# Mutating a nanobody against a Corynebacterium methyltransferase

The target is demethylmenaquinone methyltransferase from Corynebacterium.

Target sequence: MSNSFPPPPSAPEIARANRFHWDSDAEDYHRAHPEYLQGFNWCPEMLTEGEVRLLGDVSESRVLEIGCGSAPCSRWLAEDGVGFITAFDLSAGMLARAGKNHGAHLVQADALHLPYLDHSFEVAFSAFGAIPFIRDLDALFAEVSRVLVPGGRFVYSVNHPMRWIFVDDPNSFQVYASYFEEGYTEFDEAGTPTYAEFQHKVGDHIRALGKAGFIIEDMLEPEWPEELTQNWGQWSPERGRIFPGTAIFTARLPY

Starting nanobody, numbered sequentially rather than by an antibody scheme: EVQLLESGGGLVQPGGSLRLSCAASGFILISATLSWVRQAPGKGPEWVSGIHWKTDNTYYADSVKGRFTISRDNSKNTLYLQMNSLRAEDTAVYYCAKERGGFFSLGGFYRGQGTLVTVSS

This is the structural model for those sequences.
């Protein structure tokens, strides 16, 4: 009787819950990750765009950042000489922490309903951002495909789909959850959703990219660097030295 | 707002038992993954036990397996830790903990002020 799980939230309920969460958590998130948020890091492993150049030469490109938070990646790109950079996030609280004179055009928007015309960008990216918070990858990637030009590139990083299976203890290798779990939703005492996240399997990413017309170029799985000794939430140096904490997909539309 | 309040600690002799409680508010317990974590004097935090939000499967650190039992009462929004066969090395402040953002690595934990368990003859 008391183990009844509330019904899965709708897409509008997911968006409202995650907007609420990130509006409420913005200050604490920035306090927890000051070094990460000072540049363009693709992931908690501290892999920087300056080192890996996954976006390529964007000096003549219109670039879109998806789920930008306080937009440290877009700020870095503007300073590095991007042609044009715009970025969006669902959370006004996260965007407010970007400050003034950012160098990018910041927009509050829902990734499932992008406020851009078809074929507006040469490159779109998401750096450890919005994708786990969206149930419908097909809808998301259709919108990304729509706003990219032919030959346009899509590069994104997510927490590795396999890391969901471990217990909360960052120092334990105990597996307790199914890789095939669909999602996780938290509710307040009134039963209102307050947070939602969705594990998308590696196969789900590949299938959704293919359905949206992308050619998949690569999937990177960064190693935890030896000198990085701090945890990131449930992920630790002990785990990160033997399991990837992050997956980065690179993809391109045909010309 | 998420709040967690631990209680039930105290002084107990080796071989004794205690039952810890964690009253949760700001979220419904059945939808969240929760853990017990302890911190002995001069040591870092040590994960003790957890309960899976969906399956109710329980998990334990090797140091407490067979002696401790985690449970929850969803009608009271309360998590429990039954501690039996207590040993001196179980002396610690005990916290219940909730990961911010579920299973994704968003960083940070909610936890309360903790409750002190002292095992001494």
């Amino acid at each position: 009787m008391s183990n009844s799980f509330p019904p899965p939230p709708s897409a509008p309920e997911i968006a409202r819950a995650n907007r609420f969460h990130w509006d409420s958590d913005a200050e604490d998130y920035h306090r927890a990750h000051p070094e990460y948020l000072q540049g363009f890091n693709w992931c908690p492993e501290m892999l920087t765009e300056g080192e890996v150049r996954l976006l390529g030469d964007v000096s003549e490109s219109r670039v879109l950042e998806i789920g930008c938070g306080s937009a440290p990646c877009s700020r870095w790109l503007a300073e590095d000489g991007v042609g044009f950079i715009t970025a969006f996030d669902l959370s006004a609280g996260m965007l407010a922490r970007a400050g003034k004179n950012h160098g990018a055009h910041l927009v509050q928007a829902d990734a499932l309903h992008l406020p851009y015309l078809d074929h507006s960008f040469e490159v779109a990216f998401s750096a450890f951002g919005a994708i786990p918070f969206i149930r419908d990858l097909d809808a998301l990637f259709a919108e990304v495909s729509r706003v990219l030009v032919p030959g346009g590139r899509f590069v994104y990083s997510v927490n590795h789909p396999m890391r969901w299976i471990f217990v909360d203890d960052p120092n334990s290798f105990q597996v307790y959850a199914s890789y095939f779990e669909e999602g996780y939703t938290e509710f307040d005492e009134a039963g209102t959703p307050t947070y939602a996240e969705f594990q998308h399997k590696v196969g789900d990413h590949i299938r959704a990219l293919g359905k949206a017309g992308f050619i998949i170029e690569d999937m990177l799985e960064p190693e935890w660097p030896e000198e990085l000794t701090q945890n990131w939430g449930q992920w630790s140096p002990e785990r990160g030295r033997i399991f990837p904490g992050t997956a980065i997909f690179t993809a391109r539309l045909p010309y | 707002e998420v709040q967690l309040l631990e209680s039930g600690g105290g002084l107990v002799q080796p071989g004794g038992s205690l039952r810890l409680s964690c009253a949760a508010s700001g979220f419904i317990l059945i939808s969240a993954t929760l853990s017990w974590v302890r911190q002995a004097p001069g040591k870092g935090p040590e994960w003790v036990s957890g309960i899976h939000w969906k399956t109710d499967n329980t998990y334990y650190a090797d140091s407490v397996k067979g002696r401790f039992t985690i449970s929850r009462d969803n009608s009271k929004n309360t998590l429990y830790l039954q501690m039996n066969s207590l040993r001196a090395e179980d002396t610690a402040v005990y916290y219940c903990a909730k990961e911010r953002g579920g299973f994704f690595s968003l960083g940070g934990f909610y936890r309360g002020q903790g409750t002190l368990v002292t095992v001494s003859s």

All structures here are computer models, and the effects on binding are predicted from them, not measured.

## 1. A32H/S105F/G107F

When A32H/S105F/G107F is introduced into the starting nanobody, our first parent, predicted binding weakens. In CDR3, S105 rests against target W232 and hydrogen-bonds to it through the backbone. F105 gives this up, while F107 finds no stable partner. In CDR1, H32 reaches target E186, but binder F103 loses its backbone hydrogen bond to target E197. The aromatic rings may unsettle CDR3, although no mutation can be blamed individually.

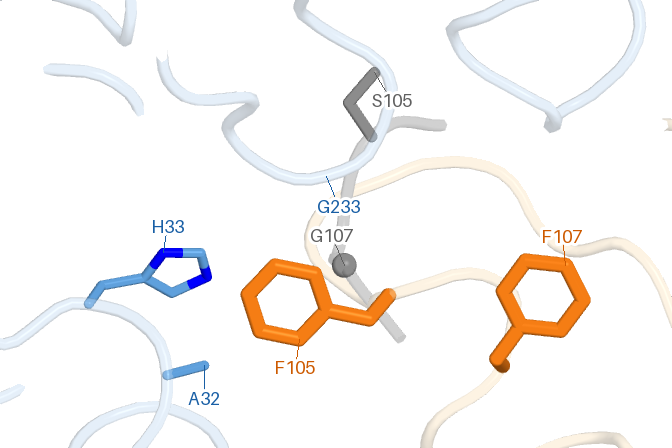
S105F and G107F near target A32, H33 and G233, with the old binder overlaid on the new pose; old side chains are gray, new ones orange and target residues blue. These views use one predicted model apiece and draw its polar contacts as dashes; the description keeps to bonds found in a majority of the models.

## 2. E99H

The computed verdict on E99H is improved binding. In CDR3, E99 lies against target Q234. Histidine keeps that contact and also meets target D168, forming a hydrogen bond. Replacing a carboxylate with a hydrogen-bond donor beside an aspartate plausibly explains the gain, which comes even though binder R100 loses its salt bridge to target D25. This variant becomes the parent.

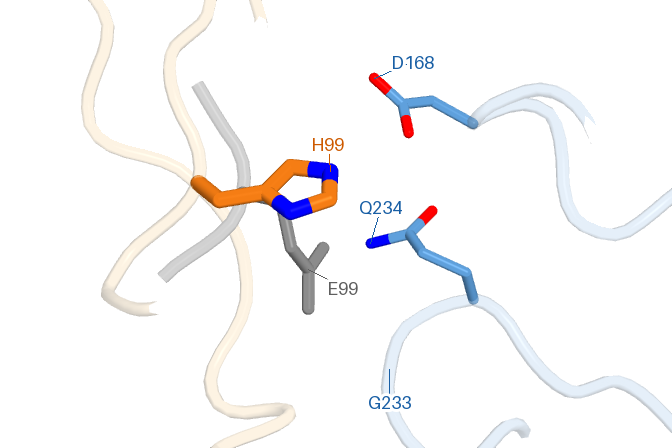
E99H with target D168, G233 and Q234.

## 3. G101R

In the model, the G101R variant looks like a worse binder than the parent. G101 in CDR3 only brushes target H21, E186 and Y195, and arginine manages just a glancing contact with target E197. Next door, binder G102 loses its backbone hydrogen bond to target Y195. Glycine allows backbone shapes that other residues resist, and this loop may depend on that freedom.

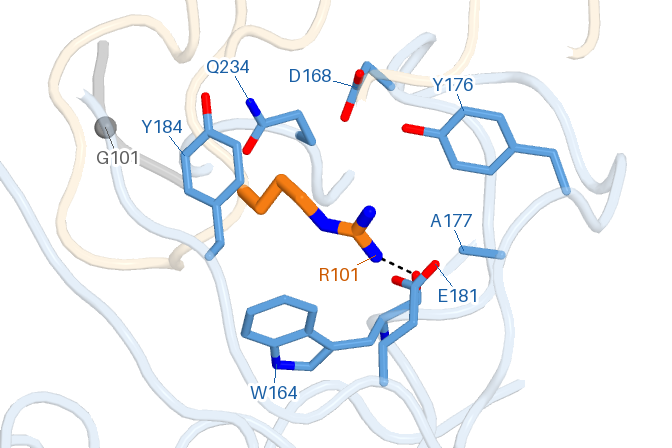
G101R, with the old binder overlaid on the new pose, among target residues including W164, D168, Y176 and Y184.

## 4. H52R/H99E/G101R

Given H52R/H99E/G101R, the variant is expected to fall short of the parent in binding the target. In CDR2, R52 keeps histidine's contact with target Y176 and adds a salt bridge to target E181. R101 now lies against target W164, D168 and Y184. However, E99 puts a negative charge close to target D168. That repulsion, the loss of glycine, or both may outweigh the new contacts.

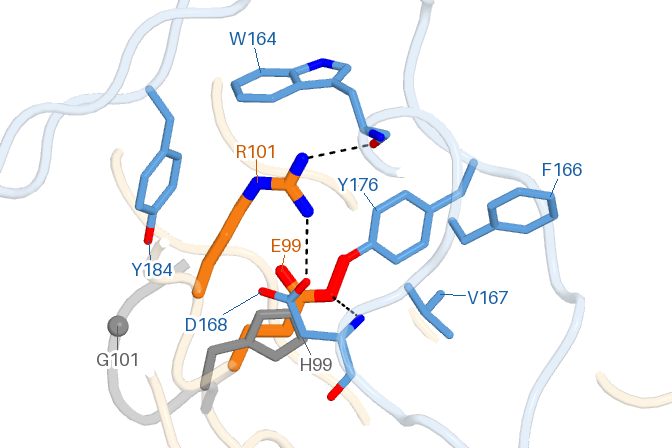
G101R and H99E near target W164, D168, Y176 and Y184, with the old binder overlaid on the new pose.

## 5. G26L/K98R/F109R

When G26L/K98R/F109R enters the parent, modelled binding is weakened. In CDR1, L26 makes a backbone hydrogen bond to target E189, which glycine only grazes. In CDR3, R98 preserves lysine's salt bridge to target E186, and R109 trades phenylalanine's contact with target Q234 for a salt bridge to target D25. These pairings look reasonable and do not explain the decline by themselves. The nanobody also shifts on the target, so the cost may lie in the overall fit.

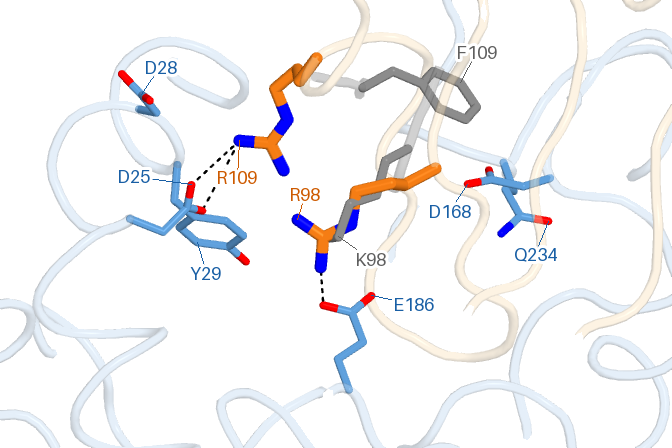
F109R and K98R with target residues including D25, E186 and Q234.

## 6. A32F/H99Y/R100Y

The predicted verdict on A32F/H99Y/R100Y is greatly reduced binding. In CDR3, R100 forms a salt bridge with target D28, whereas Y100 merely skims target E186. Y99 still touches target D168 and Q234, and the larger F32 in CDR1 reaches target E186, but neighboring binder T33 loses its hold on target Y184. Removing a positive charge from this acidic region is a likely cost, though we cannot separate it from the added bulk.

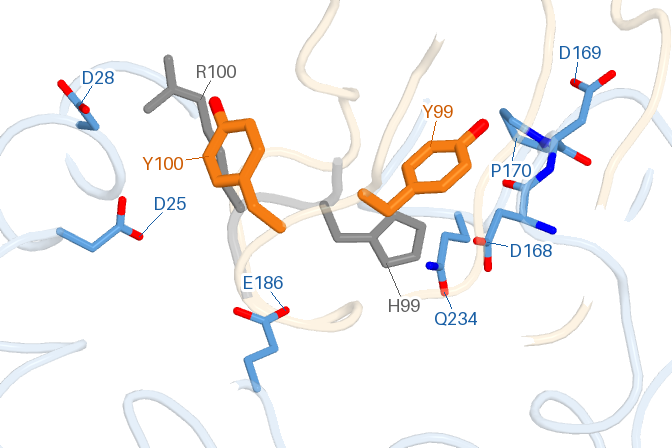
H99Y and R100Y with target residues including D28, D168, E186 and Q234.

## 7. T33D

The T33D variant looks like a poorer binder than the parent in the prediction. T33 in CDR1 sits against target Y184 and makes a backbone hydrogen bond to it. Aspartate bonds to target Y176 instead, and brings its charge close to target D168. As at binder position 99, repulsion from D168 is a reasonable explanation.

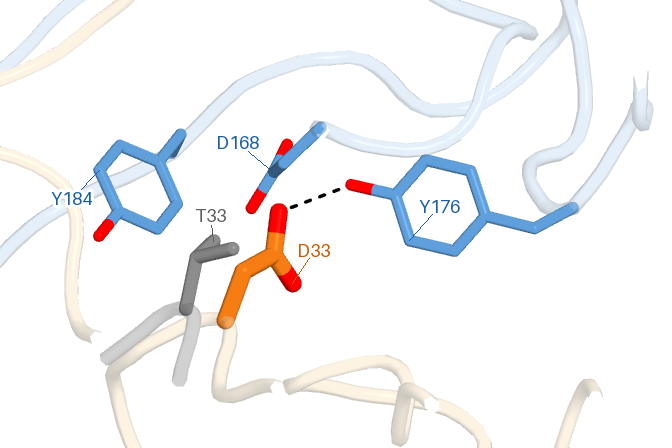
T33D with target D168, Y176 and Y184.

## 8. I28L

Given I28L, the variant is expected to roughly equal the parent in binding. Both CDR1 residues contact target F187 and E189, and both pair their backbone with that of F187. Leucine touches target M1 in place of P6. Because the backbone pairing and hydrophobic character survive, the change in branching seems to matter little. The parent keeps I28.

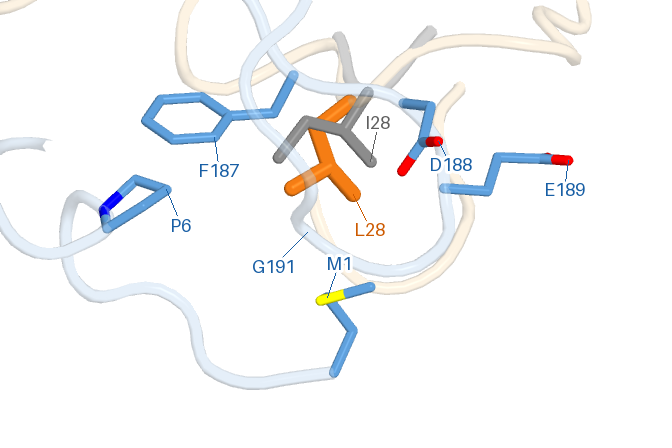
I28L with target residues including M1, P6, F187 and E189.

## 9. H99K

When H99K is introduced, predicted binding is essentially unchanged. Lysine replaces histidine's hydrogen bond to target D168 with a salt bridge, but also approaches the positive target R163 and no longer rests on target Q234. These effects may cancel, which reminds us to check every charged neighbor of a new salt bridge. H99 stays.

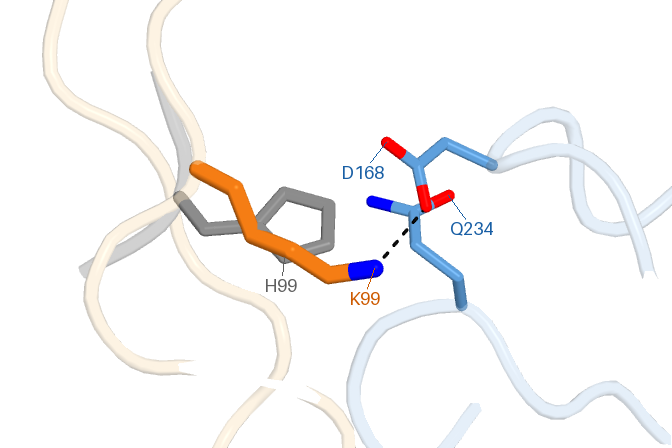
H99K with target D168 and Q234.

## 10. H52R/F104Y/L106G

The modelled verdict on H52R/F104Y/L106G is stronger binding. R52 retains histidine's contacts with target Y176 and A177, adding a salt bridge to target E181 and a hydrogen bond to the backbone of target W164.

In CDR3, F104 occupies an aromatic pocket that includes target W22, F128 and F133. Tyrosine keeps those neighbors and hydrogen-bonds to the F128 backbone, a bond that phenylalanine's side chain cannot make. G106 gives up leucine's contacts with target H33 and W232 but pairs its backbone with that of target G233.

Each new residue thus bonds to the target's main chain, which may underlie the gain, although their separate contributions are unknown. All three mutations join E99H in the new parent.

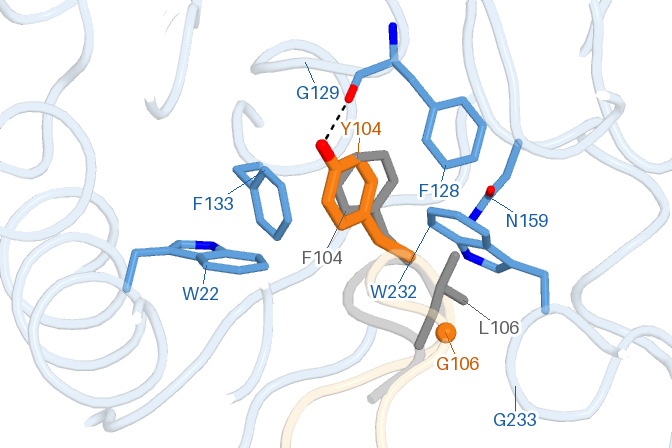
F104Y and L106G with target residues including W22, F128, F133, W232 and G233.

## 11. H99E/G101R/G106E

By prediction, the H99E/G101R/G106E variant looks like a far worse binder than the parent. E99 loses histidine's hydrogen bond to target D168 and sets an acid beside an acid. R101 lies against target Y184 and Y195 but comes near target R163. E106 keeps the backbone pairing with target G233 and touches target A32. The like-charge encounters are plausible culprits, and binder R52 also loses its bond to target W164.

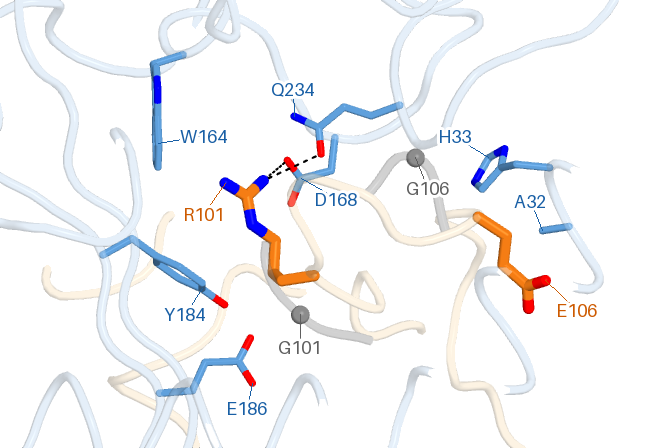
G101R and G106E with target residues including A32, H33, D168 and Y184.

## 12. T33F

Given T33F, the variant is expected to fall far short of the parent in binding. Here T33 makes only light contact with target D168, Y176 and Y184. Phenylalanine presses against target V167 and Y176, but binder S31 loses its hydrogen bond to target F187, and framework W47 parts from target D168 and P170. The ring probably needs more room than the site offers and displaces contacts around it.

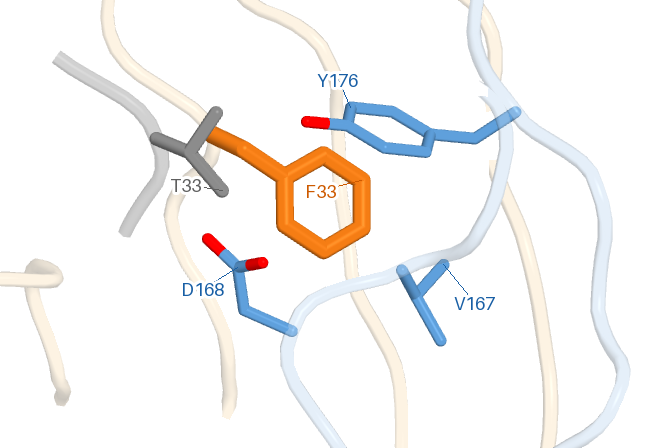
T33F with target V167, D168 and Y176.

## 13. F27Y/S31N/S105K

When F27Y/S31N/S105K is introduced, computed binding drops sharply. In CDR1, Y27 stays as peripheral as phenylalanine, while N31 leaves serine's partners, target F5 and F187, for target Y184 and T185. In CDR3, S105 nestles against target W22 and Y29, with a backbone hydrogen bond to target H33. K105 instead contacts target H21 and Y195 and forms a salt bridge with target E186. The nanobody changes position, suggesting that one or both small serines help seat it.

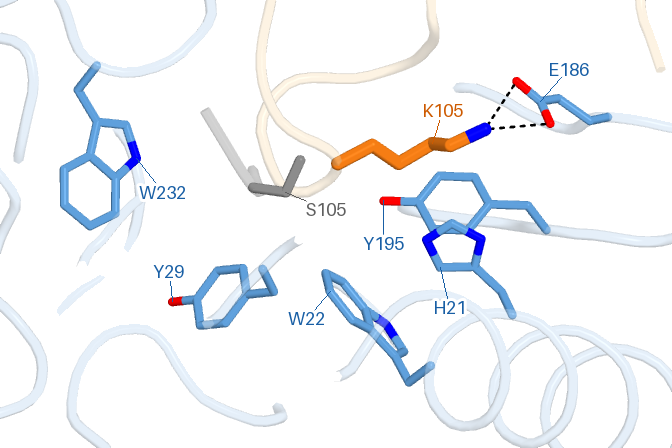
S105K with target residues including H21, W22, Y29, E186 and Y195.

## 14. G101R

The predicted verdict on G101R in the current parent is much weaker binding. Arginine makes firmer contact than glycine with target H21 and Y195, yet binder W47 loses target D168 and P170, and binder Y59 loses its hydrogen bond to target D169. This mutation alone is unfavorable in both parents tested, despite finding different partners, which supports the inference that the loop needs glycine's small size or flexibility.

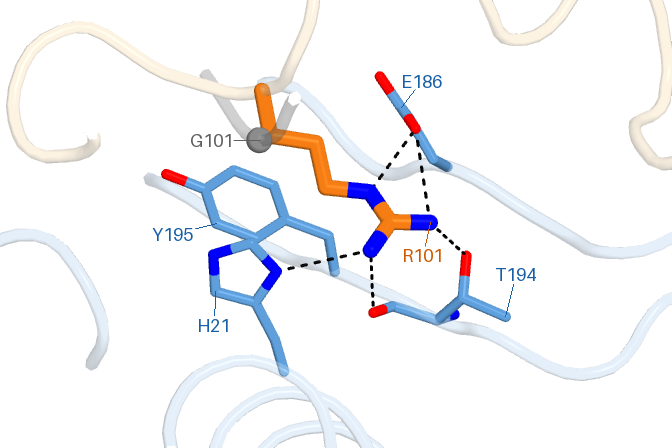
G101R with target H21, E186, T194 and Y195.

## 15. G26Y

In the model, the G26Y variant looks like neither a better nor a worse binder than the parent. Glycine and tyrosine both form a backbone hydrogen bond from CDR1 to target E189. That bond needs no particular side chain, which probably explains the tolerance. The parent keeps G26.

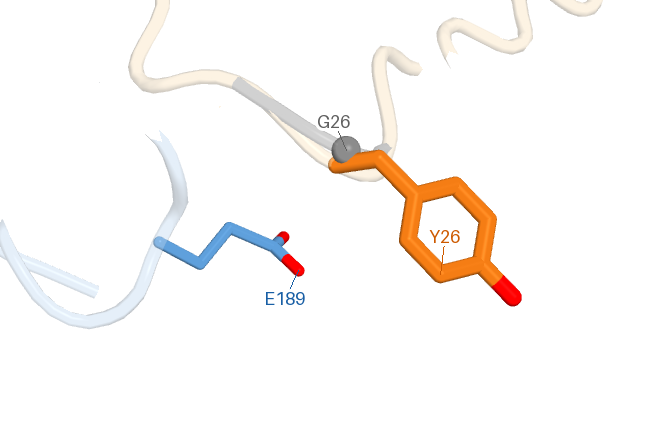
G26Y with target E189.

## The resulting design and what the target wants

The best design is variant 10, which carries H52R/E99H/F104Y/L106G and is predicted to bind far better than the starting nanobody, with a confidently modelled interface.

Final sequence: EVQLLESGGGLVQPGGSLRLSCAASGFILISATLSWVRQAPGKGPEWVSGIRWKTDNTYYADSVKGRFTISRDNSKNTLYLQMNSLRAEDTAVYYCAKHRGGFYSGGGFYRGQGTLVTVSS

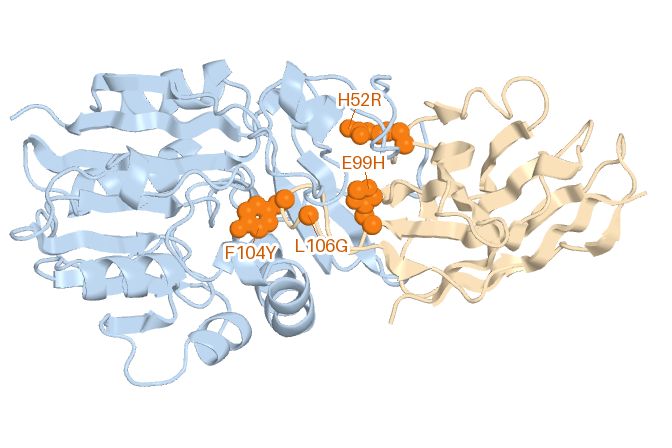
The whole final complex, with the target pale blue, the binder pale orange and side chains that differ from the start as orange spheres.

The predictions favor a CDR3 that places aromatic side chains against the target's own: F103 on target W164, and Y104 among target W22, F128 and F133. Around them they favor small residues, most clearly G101, with S105 and G106 supported only by combined mutations.

Opposite the target's acids, they favor donors or positive charges: binder R52 with target E181, K98 with E186, R100 with D28, and histidine or lysine at 99 with D168. In CDR1, isoleucine or leucine at 28 suits target F187, while binder W47 and Y59 cover the target loop around D169.

The predictions argue against acids at binder positions 33 and 99, a bulky ring at 33 and arginine at 101. They also caution against gaining a local contact at the expense of the backbone hydrogen bonds and framework contacts that appear to hold the nanobody in place.